# A minibinder against a putative MarR family regulator

The starting design is a helical minibinder of 83 residues. It lays its second and third helices against a mostly helical surface of its target, a putative MarR family transcriptional regulator from Actinomycetes.

Target sequence: MPDEPRWLTTTEMDAWLPLLAVINQLPQALDQQLRTDAGISHVYYSMLALLSNAPDRTMTMGQLARDSFTSPSRLTHAVTSMEKRGWVARCADPENRRIQNVSLTDDGASLLVRIAPGHVDEVRRRVFDRLSPTQVEQLRDIASTLAEQN

Starting design: SEMVELVKRRVDELAAMVAQAVKDAKSPAQKKRAELILEIGEKAYGNYKSAREDLSPEDKEDVDQQMLAYLTYLEQFLRQVMQ

Predicted starting complex, target first:
């Protein structure tokens, strides 16, 4: 008896399977919309958005990797690709040349302005237009609880 | 490739397991849960194939292993649903 797993209850399974479907399918749908409408992946869009909200539109490579949940090697490839497209620029930190900074260019900022409305429309279509106001509040409370580290 | 074919065989195995589970289901709810597991697995396979096409050999290997582990994960929940 002590060696048996704590299996999900029927109620928990009925919540888990739909949640698992959303976790699996929603990111792909959002990425597909951005690739189709704007030629950019959701990961790249998210990195540009992070930079847009940063002081002086600049973050260190380390900060960007942490905040975008991207490995250092994948971040380096992404930044190289976006730099070739003119959306970001790298430079050595003036106070520590071993630190690389990444800055959003005017072209990158203009790209965000152009594509953000269509992306917000897709988020609304996939999630919020399907929910009641009460369900949106419940989603906020549930997701906040699950995102906390205790 | 050989790895994509292996993943496809594992998806087909999941589908066969779900088909048997549907036959063995004790309630409409149990049947619906089994069918949802298959839908999740089939959509995950479609996404996996599409995402894999433009990856480096190293990244292809990573998504292959993740997909195989995910199918095993779904099989475990199928067994739990059928208890």
């Amino acid at each position: 008896m002590p060696d048996e797993p704590r299996w999900l209850t029927t109620t928990e399974m009925d919540a888990w399977l739909p949640l698992l479907a959303v976790i699996n399918q929603l990111p792909q749908a959002l990425d597909q919309q951005l690739r189709t409408d704007a030629g950019i992946s959701h990961v790249y869009y998210s990195m540009l958005a992070l930079l847009s909200n940063a002081p002086d539109r600049t973050m260190t490579m380390g900060q960007l990797a942490r905040d975008s949940f991207t490995s250092p090697s994948r971040l380096t490839h992404a930044v190289t690709s976006m730099e070739k497209r003119g959306w970001v620029a790298r430079c050595a930190d003036p106070e520590n040349r071993r630190i690389q900074n990444v800055s959003l260019t005017d072209d990158g900022a203009s790209l965000l302005v152009r594509i953000a409305p269509g992306h917000v429309d897709e988020v609304r279509r996939r999630v919020f237009d399907r929910l009641s106001p009460t369900q949106v509040e419940q989603l906020r409370d549930i997701a906040s609880t699950l995102a906390e580290q205790n | 490739s050989e790895m994509v074919e292996l993943v496809k065989r594992r998806v087909d195995e999941l589908a066969a397991m779900v088909a048997q589970a549907v036959k063995d289901a004790k309630s409409p709810a149990q049947k619906k849960r089994a069918e949802l597991i298959l839908e999740i697995g089939e959509k995950a396979y479609g996404n996996y194939k599409s995402a894999r096409e433009d990856l480096s050999p190293e990244d292809k290997e990573d998504v292959d292993q993740q997909m195989l582990a995910y199918l095993t994960y779904l099989e475990q929940f199928l067994r739990q649903v059928m208890q």

Along binder helix 2, Arg33 forms a salt bridge with target Asp14 and joins Leu36 and Ile37 around target Leu17. Further on, Ile40, Lys43 and Asn47 meet target Ala21, Gln25 and Gln28, respectively. On helix 3, Asp59 pairs with target Arg74, Tyr73 rests against target Leu20, and Phe77, Gln80 and Val81 gather around target Met13.

All structures and binding effects here are computed, and only experiments could confirm them. Each variant carries substitutions in the binder and is compared with the working design, the best sequence up to that point.

## The helical face from target Met13 to Gln25

The substitution p.Arg33Ala, in helix 2, is predicted to be harmful. Alanine can supply neither arginine's charge for target Asp14 nor its long chain for target Leu17. That loss is a plausible cause, although the variant cannot be placed reliably on the target, so its contacts are uncertain.

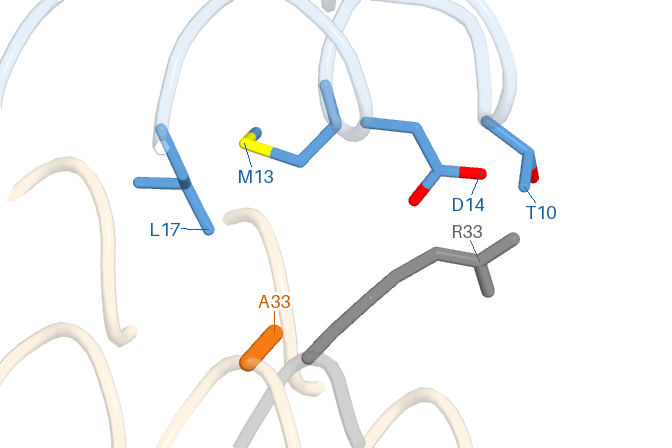
The p.Arg33Ala site near target Asp14 and Leu17, with the old side chain in gray, the new one in orange and target residues in blue. These views use one predicted model apiece and draw its polar contacts as dashes; the text follows the consensus of the predictions, so the two can differ.

With p.Lys43Ala, further along helix 2, the design is far more likely to bind, by the model. Lysine lies against target Gln25, whereas alanine meets both Asn24 and Gln25. Binder Ile40 also gains target Leu17 and Leu20, and Asp59 gains a hydrogen bond to target Ser73, although Tyr73 leaves target Leu20. The small side chain probably lets the helix settle closer. This variant becomes the working design.

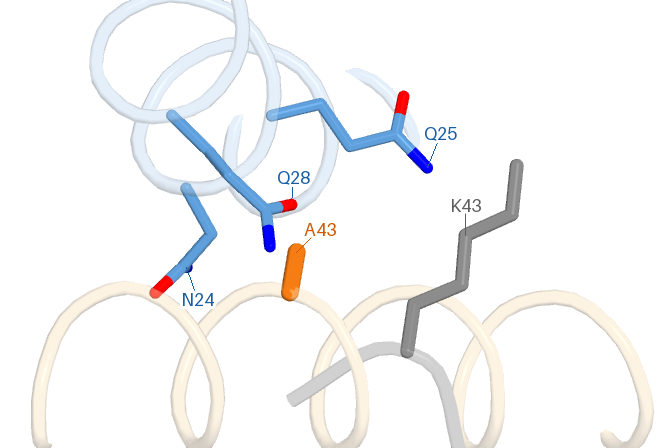
The p.Lys43Ala site with target Asn24, Gln25 and Gln28.

In helix 3, p.Phe77Leu is predicted to stabilize the complex. Phenylalanine reaches target Leu8, Met13 and Trp16, while leucine keeps only Met13. The contacts alone do not explain the gain, though a smaller hydrophobic group may fit more comfortably. Leu77 is carried forward.

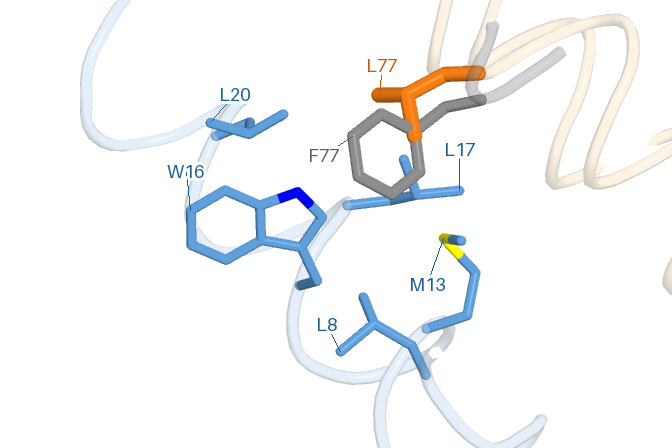
Target Leu8, Met13 and Trp16 around p.Phe77Leu.

Combining p.Arg33Lys and p.Leu36Pro in helix 2 gives a variant that is inferior by the score. Lysine preserves the salt bridge to target Asp14 and the contact with Leu17, but proline gives up leucine's packing against target Leu17, Pro18 and Ala21. Binder Ile37 and Ile40 also lose target Leu17, and Glu39 loses its hydrogen bond to target Gln25. Distortion of the helix by proline is a reasonable suspect, though neither substitution is tested alone.

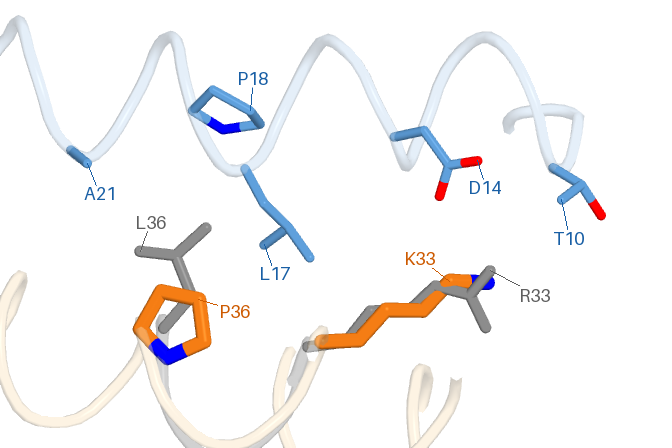
The p.Arg33Lys and p.Leu36Pro sites with target Asp14, Leu17, Pro18 and Ala21.

Together, p.Arg33Met and p.Val81Ala are predicted to destabilize the complex. Methionine still covers target Leu17 but has no charge to offer target Asp14. Near the end of helix 3, alanine loses valine's hold on target Met13. Either loss could contribute.

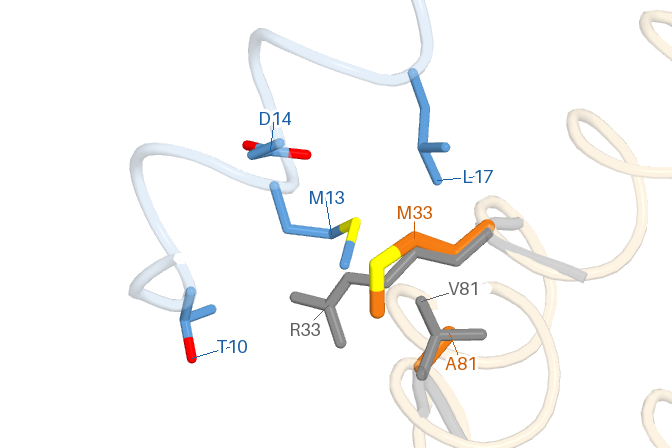
The p.Arg33Met and p.Val81Ala sites with target Met13, Asp14 and Leu17.

The neighboring substitution p.Gln80Ile leaves the design about level by the score. Glutamine only grazes target Trp7 and Met13, and isoleucine grazes Met13 alone, so little appears to be at stake. As with any tie, the working design stays as it is.

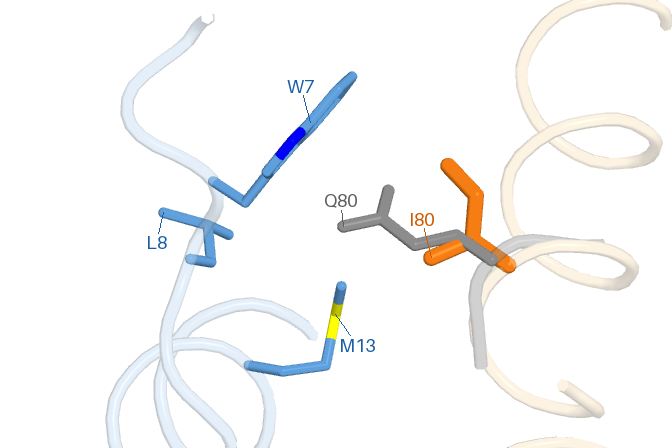
Target Trp7, Leu8 and Met13 beside p.Gln80Ile.

At the same position, p.Gln80Met is predicted to be harmless but no help. Methionine replaces glutamine's faint contacts with firmer packing against target Trp7, a loop residue. Evidently a closer contact at the edge of an interface need not improve it.

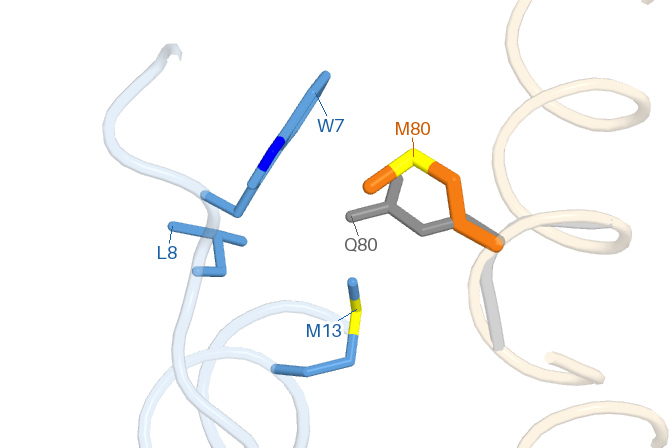
The p.Gln80Met site with target Trp7, Leu8 and Met13.

A variant with both p.Ala43Leu and p.Asp54Ile is far less likely to bind, by the model. Leucine meets target Asn24 and Gln25 just as alanine does, but brings more bulk. At the end of helix 2, isoleucine loses the backbone hydrogen bond that Asp54 makes with target His77. Crowding at position 43 would agree with the advantage of alanine over lysine, but the two effects cannot be separated.

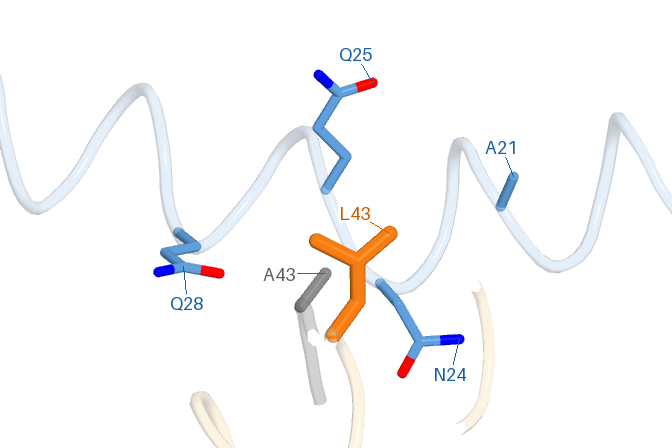
The p.Ala43Leu site with target Ala21, Asn24, Gln25 and Gln28.

Midway along helix 3, p.Tyr70Met makes little difference to predicted binding. Tyrosine's hydrogen bond to target Asn24 gives way to a glancing contact, while binder Asp54 gains packing against target His77. The hydrogen bond seems dispensable.

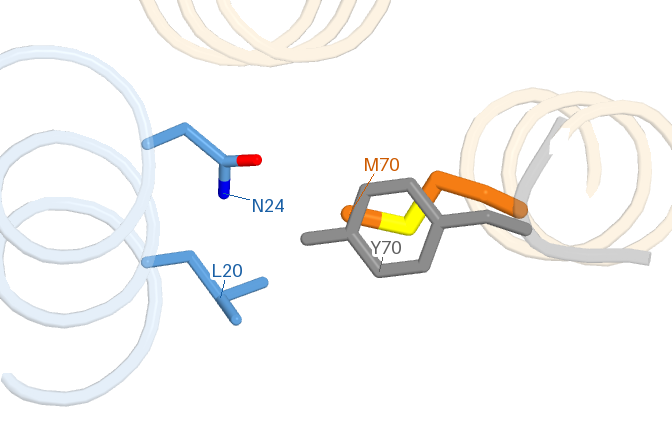
Target Leu20 and Asn24 beside p.Tyr70Met.

The pair p.Glu2Asp and p.Tyr70Gln is neither superior nor inferior by the score. Position 2, in helix 1, has no lasting contact with the target in either form. Glutamine's amide takes over the hydrogen bond to target Asn24, which suggests that the aromatic ring is not required.

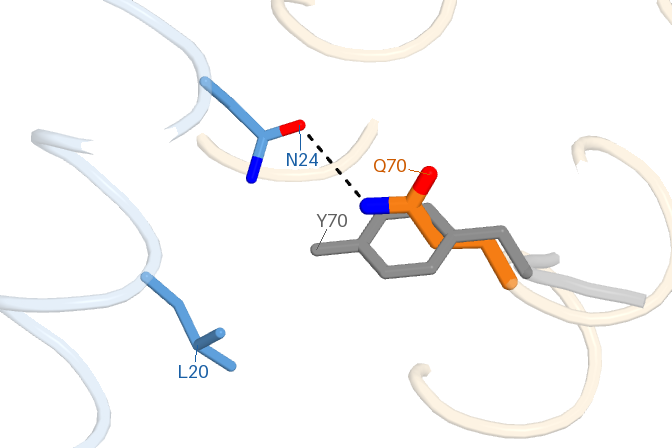
The p.Tyr70Gln site with target Leu20 and Asn24.

Introducing p.Arg33Phe with p.Gln80Ile is predicted to be very harmful. Phenylalanine keeps the contact with target Leu17 but sets a nonpolar ring against target Asp14, where the salt bridge was. Ile80 again only skims target Met13. Because p.Gln80Ile alone is neutral, the likely cause is position 33, perhaps through covering a carboxylate without giving it a partner.

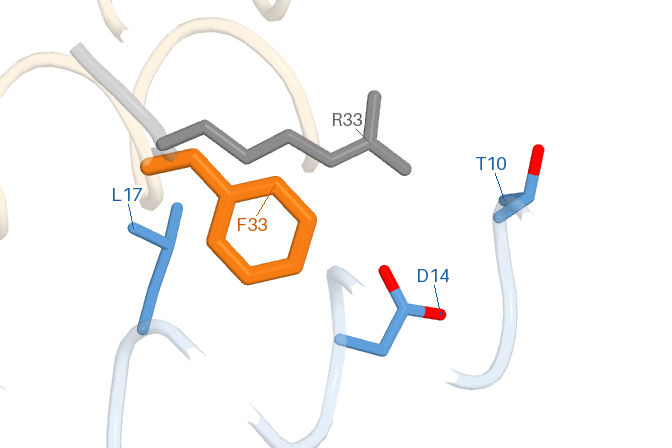
Target Thr10, Asp14 and Leu17 around p.Arg33Phe.

## The binder loop and target Arg74 and His77

In the loop between helices 2 and 3, p.Leu55Ala is predicted to be neutral. Leucine's packing against target Arg74 is replaced by a backbone hydrogen bond with target His77. Among other shifts, binder Asp54 gains a salt bridge to target Arg35 and Ile37 loses target Leu17, so gains and losses may cancel.

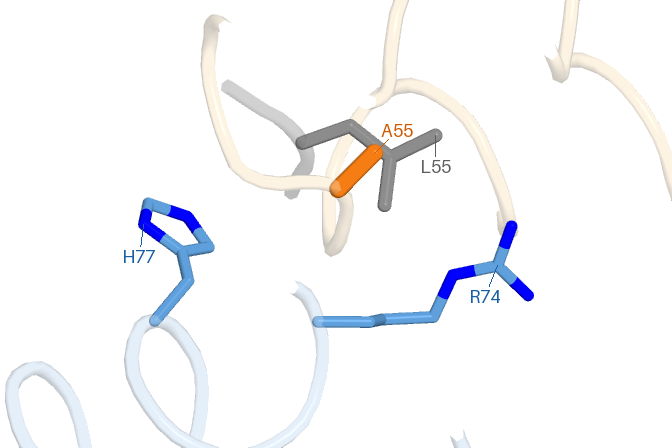
The p.Leu55Ala site with target Arg74 and His77.

Just before the loop, p.Asp54Tyr makes the design less likely to bind, by the model. Tyrosine retains the backbone hydrogen bond with target His77, lies against that residue and adds a hydrogen bond to target Arg35. These contacts do not account for the decline. One possibility is that a negative charge suits this arginine-bearing surface better than a bulky neutral ring does.

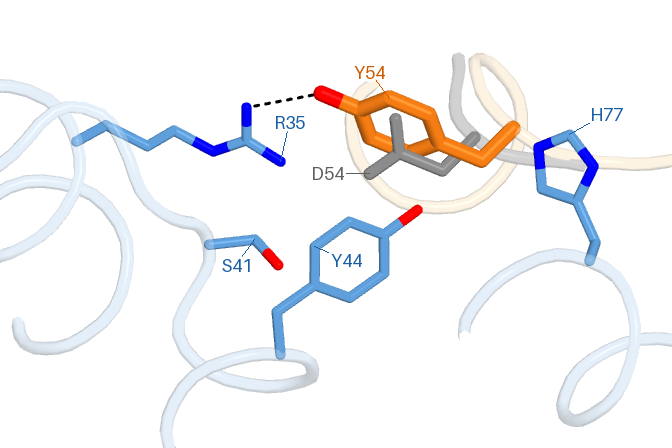
Target Arg35, Tyr44 and His77 around p.Asp54Tyr.

Early in helix 3, p.Asp62Glu is predicted to leave the stability of the complex about the same. Aspartate hardly reaches target Arg74, whereas the longer glutamate forms a salt bridge with it. The cost of ordering a flexible side chain may offset the new attraction.

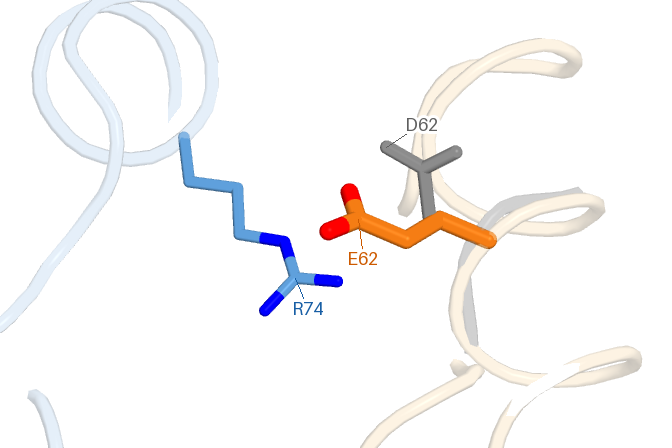
The p.Asp62Glu site with target Arg74.

The variant carrying p.Ser56Gly in the loop and p.Gln66Glu in helix 3 is superior by the score. Neither original residue makes a lasting contact, whereas Gly56 lightly brushes target His77 and Glu66 brushes target Arg74. Binder Asp59 also regains its salt bridge to that arginine. Glycine may ease the turn, and glutamate may complement the positive charge, but neither can be credited alone. Both enter the working design.

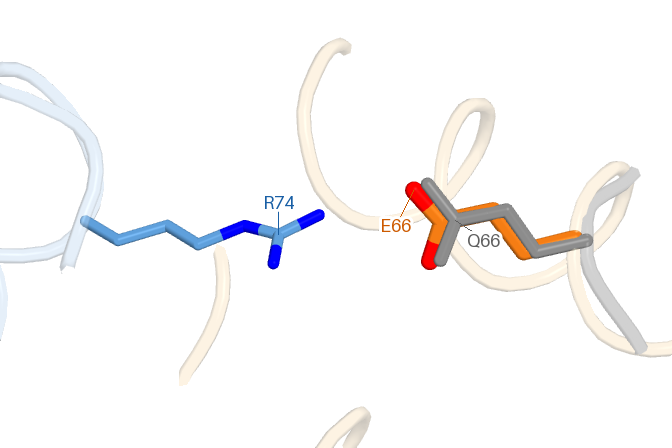
Target Arg74 beside p.Gln66Glu.

## The middle of the interface, around target Asn24

On this background, p.Tyr70Gln by itself is predicted to be harmless, with no gain. Tyrosine and glutamine each form a hydrogen bond to target Asn24, so they appear interchangeable here.

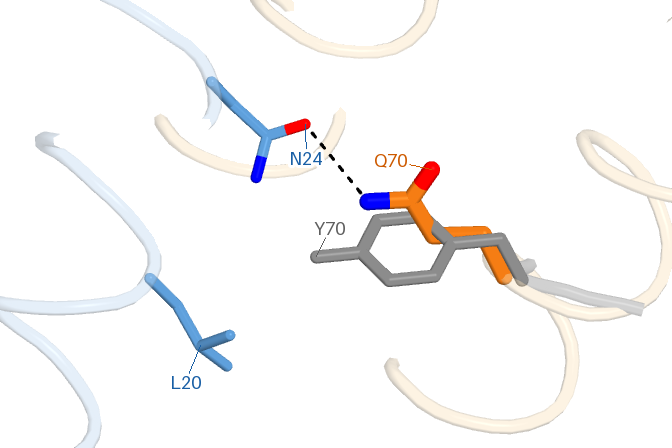
Target Leu20 and Asn24 around p.Tyr70Gln.

Pairing p.Leu36Phe with p.Glu66Leu is predicted to destabilize the complex. Phenylalanine keeps leucine's contacts with target Leu17 and Pro18 and adds Ala21, while Leu66 loses glutamate's faint contact with target Arg74. The ring may be too bulky, or the negative charge may be missed, and this variant cannot distinguish the two.

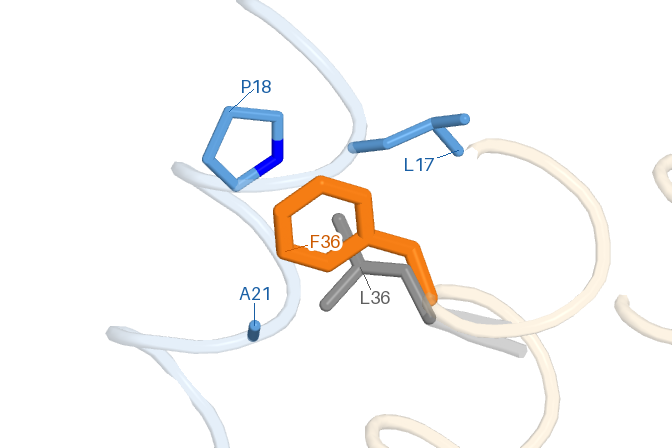
The p.Leu36Phe site with target Leu17, Pro18 and Ala21.

With p.Asn47Tyr in helix 2, the design is about as likely to bind as before, by the model. Asparagine forms hydrogen bonds to the backbone of target Asn24 and Gln28, whereas tyrosine spreads across target Pro27, Gln28 and Asp31. Binder Ser50 also picks up target Asp31 and Arg35. The broader contact may just repay the lost hydrogen bonds.

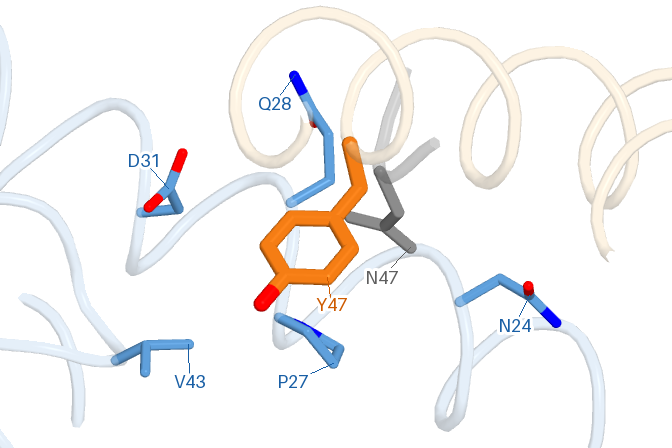
Target Asn24, Pro27, Gln28 and Asp31 around p.Asn47Tyr.

In the same helix, p.Glu39Asn is roughly equal to the working design by the score. Glutamate's hydrogen bond to target Gln25 fades to a slight contact with the shorter asparagine, suggesting that this bond contributes little.

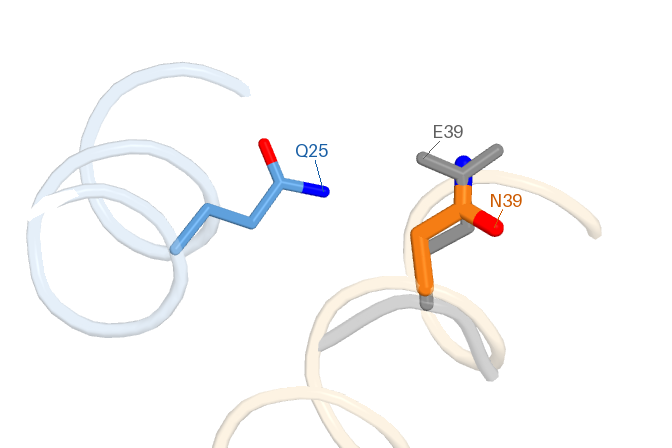
The p.Glu39Asn site with target Gln25.

## The interface as a whole

The best design carries p.Lys43Ala, p.Ser56Gly, p.Gln66Glu and p.Phe77Leu. By the model, it is far more likely to bind than the starting design, and its interface is predicted with confidence.

Final design: SEMVELVKRRVDELAAMVAQAVKDAKSPAQKKRAELILEIGEAAYGNYKSAREDLGPEDKEDVDQEMLAYLTYLEQLLRQVMQ

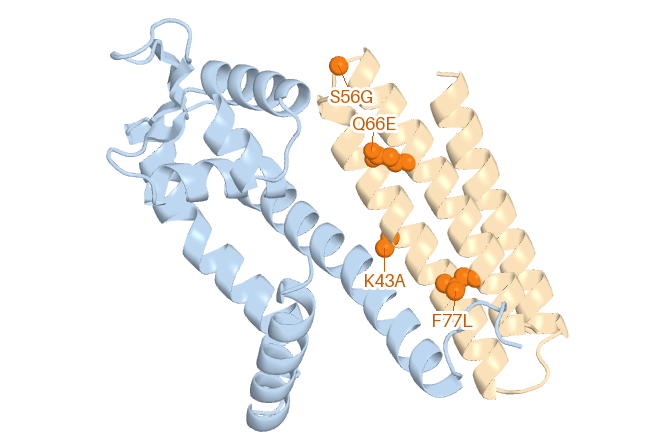
The final complex, with the target in pale blue, the binder in pale orange and the side chains that differ from the start as orange spheres.

Along binder helix 2, the predictions favor a long, positive side chain, Arg33, opposite target Asp14, and the aliphatic Leu36, Ile37 and Ile40 around target Leu17. Position 43 does best with a small residue, alanine, against target Asn24 and Gln25. On helix 3, leucine is preferred to phenylalanine at position 77, where it covers target Met13 together with Val81.

Toward target Arg35, Arg74 and His77, the favored binder surface is acidic, with Glu53, Asp54 and Asp59, plus Glu66 in combination with Gly56. Binder positions 39, 47, 55, 62, 70 and 80 tolerate the substitutions tried.

The predictions argue against removing the charge at position 33 or putting a large neutral residue at 54. Less directly, because the evidence comes partly or wholly from paired substitutions, they also discourage bulk at 43 and proline at 36.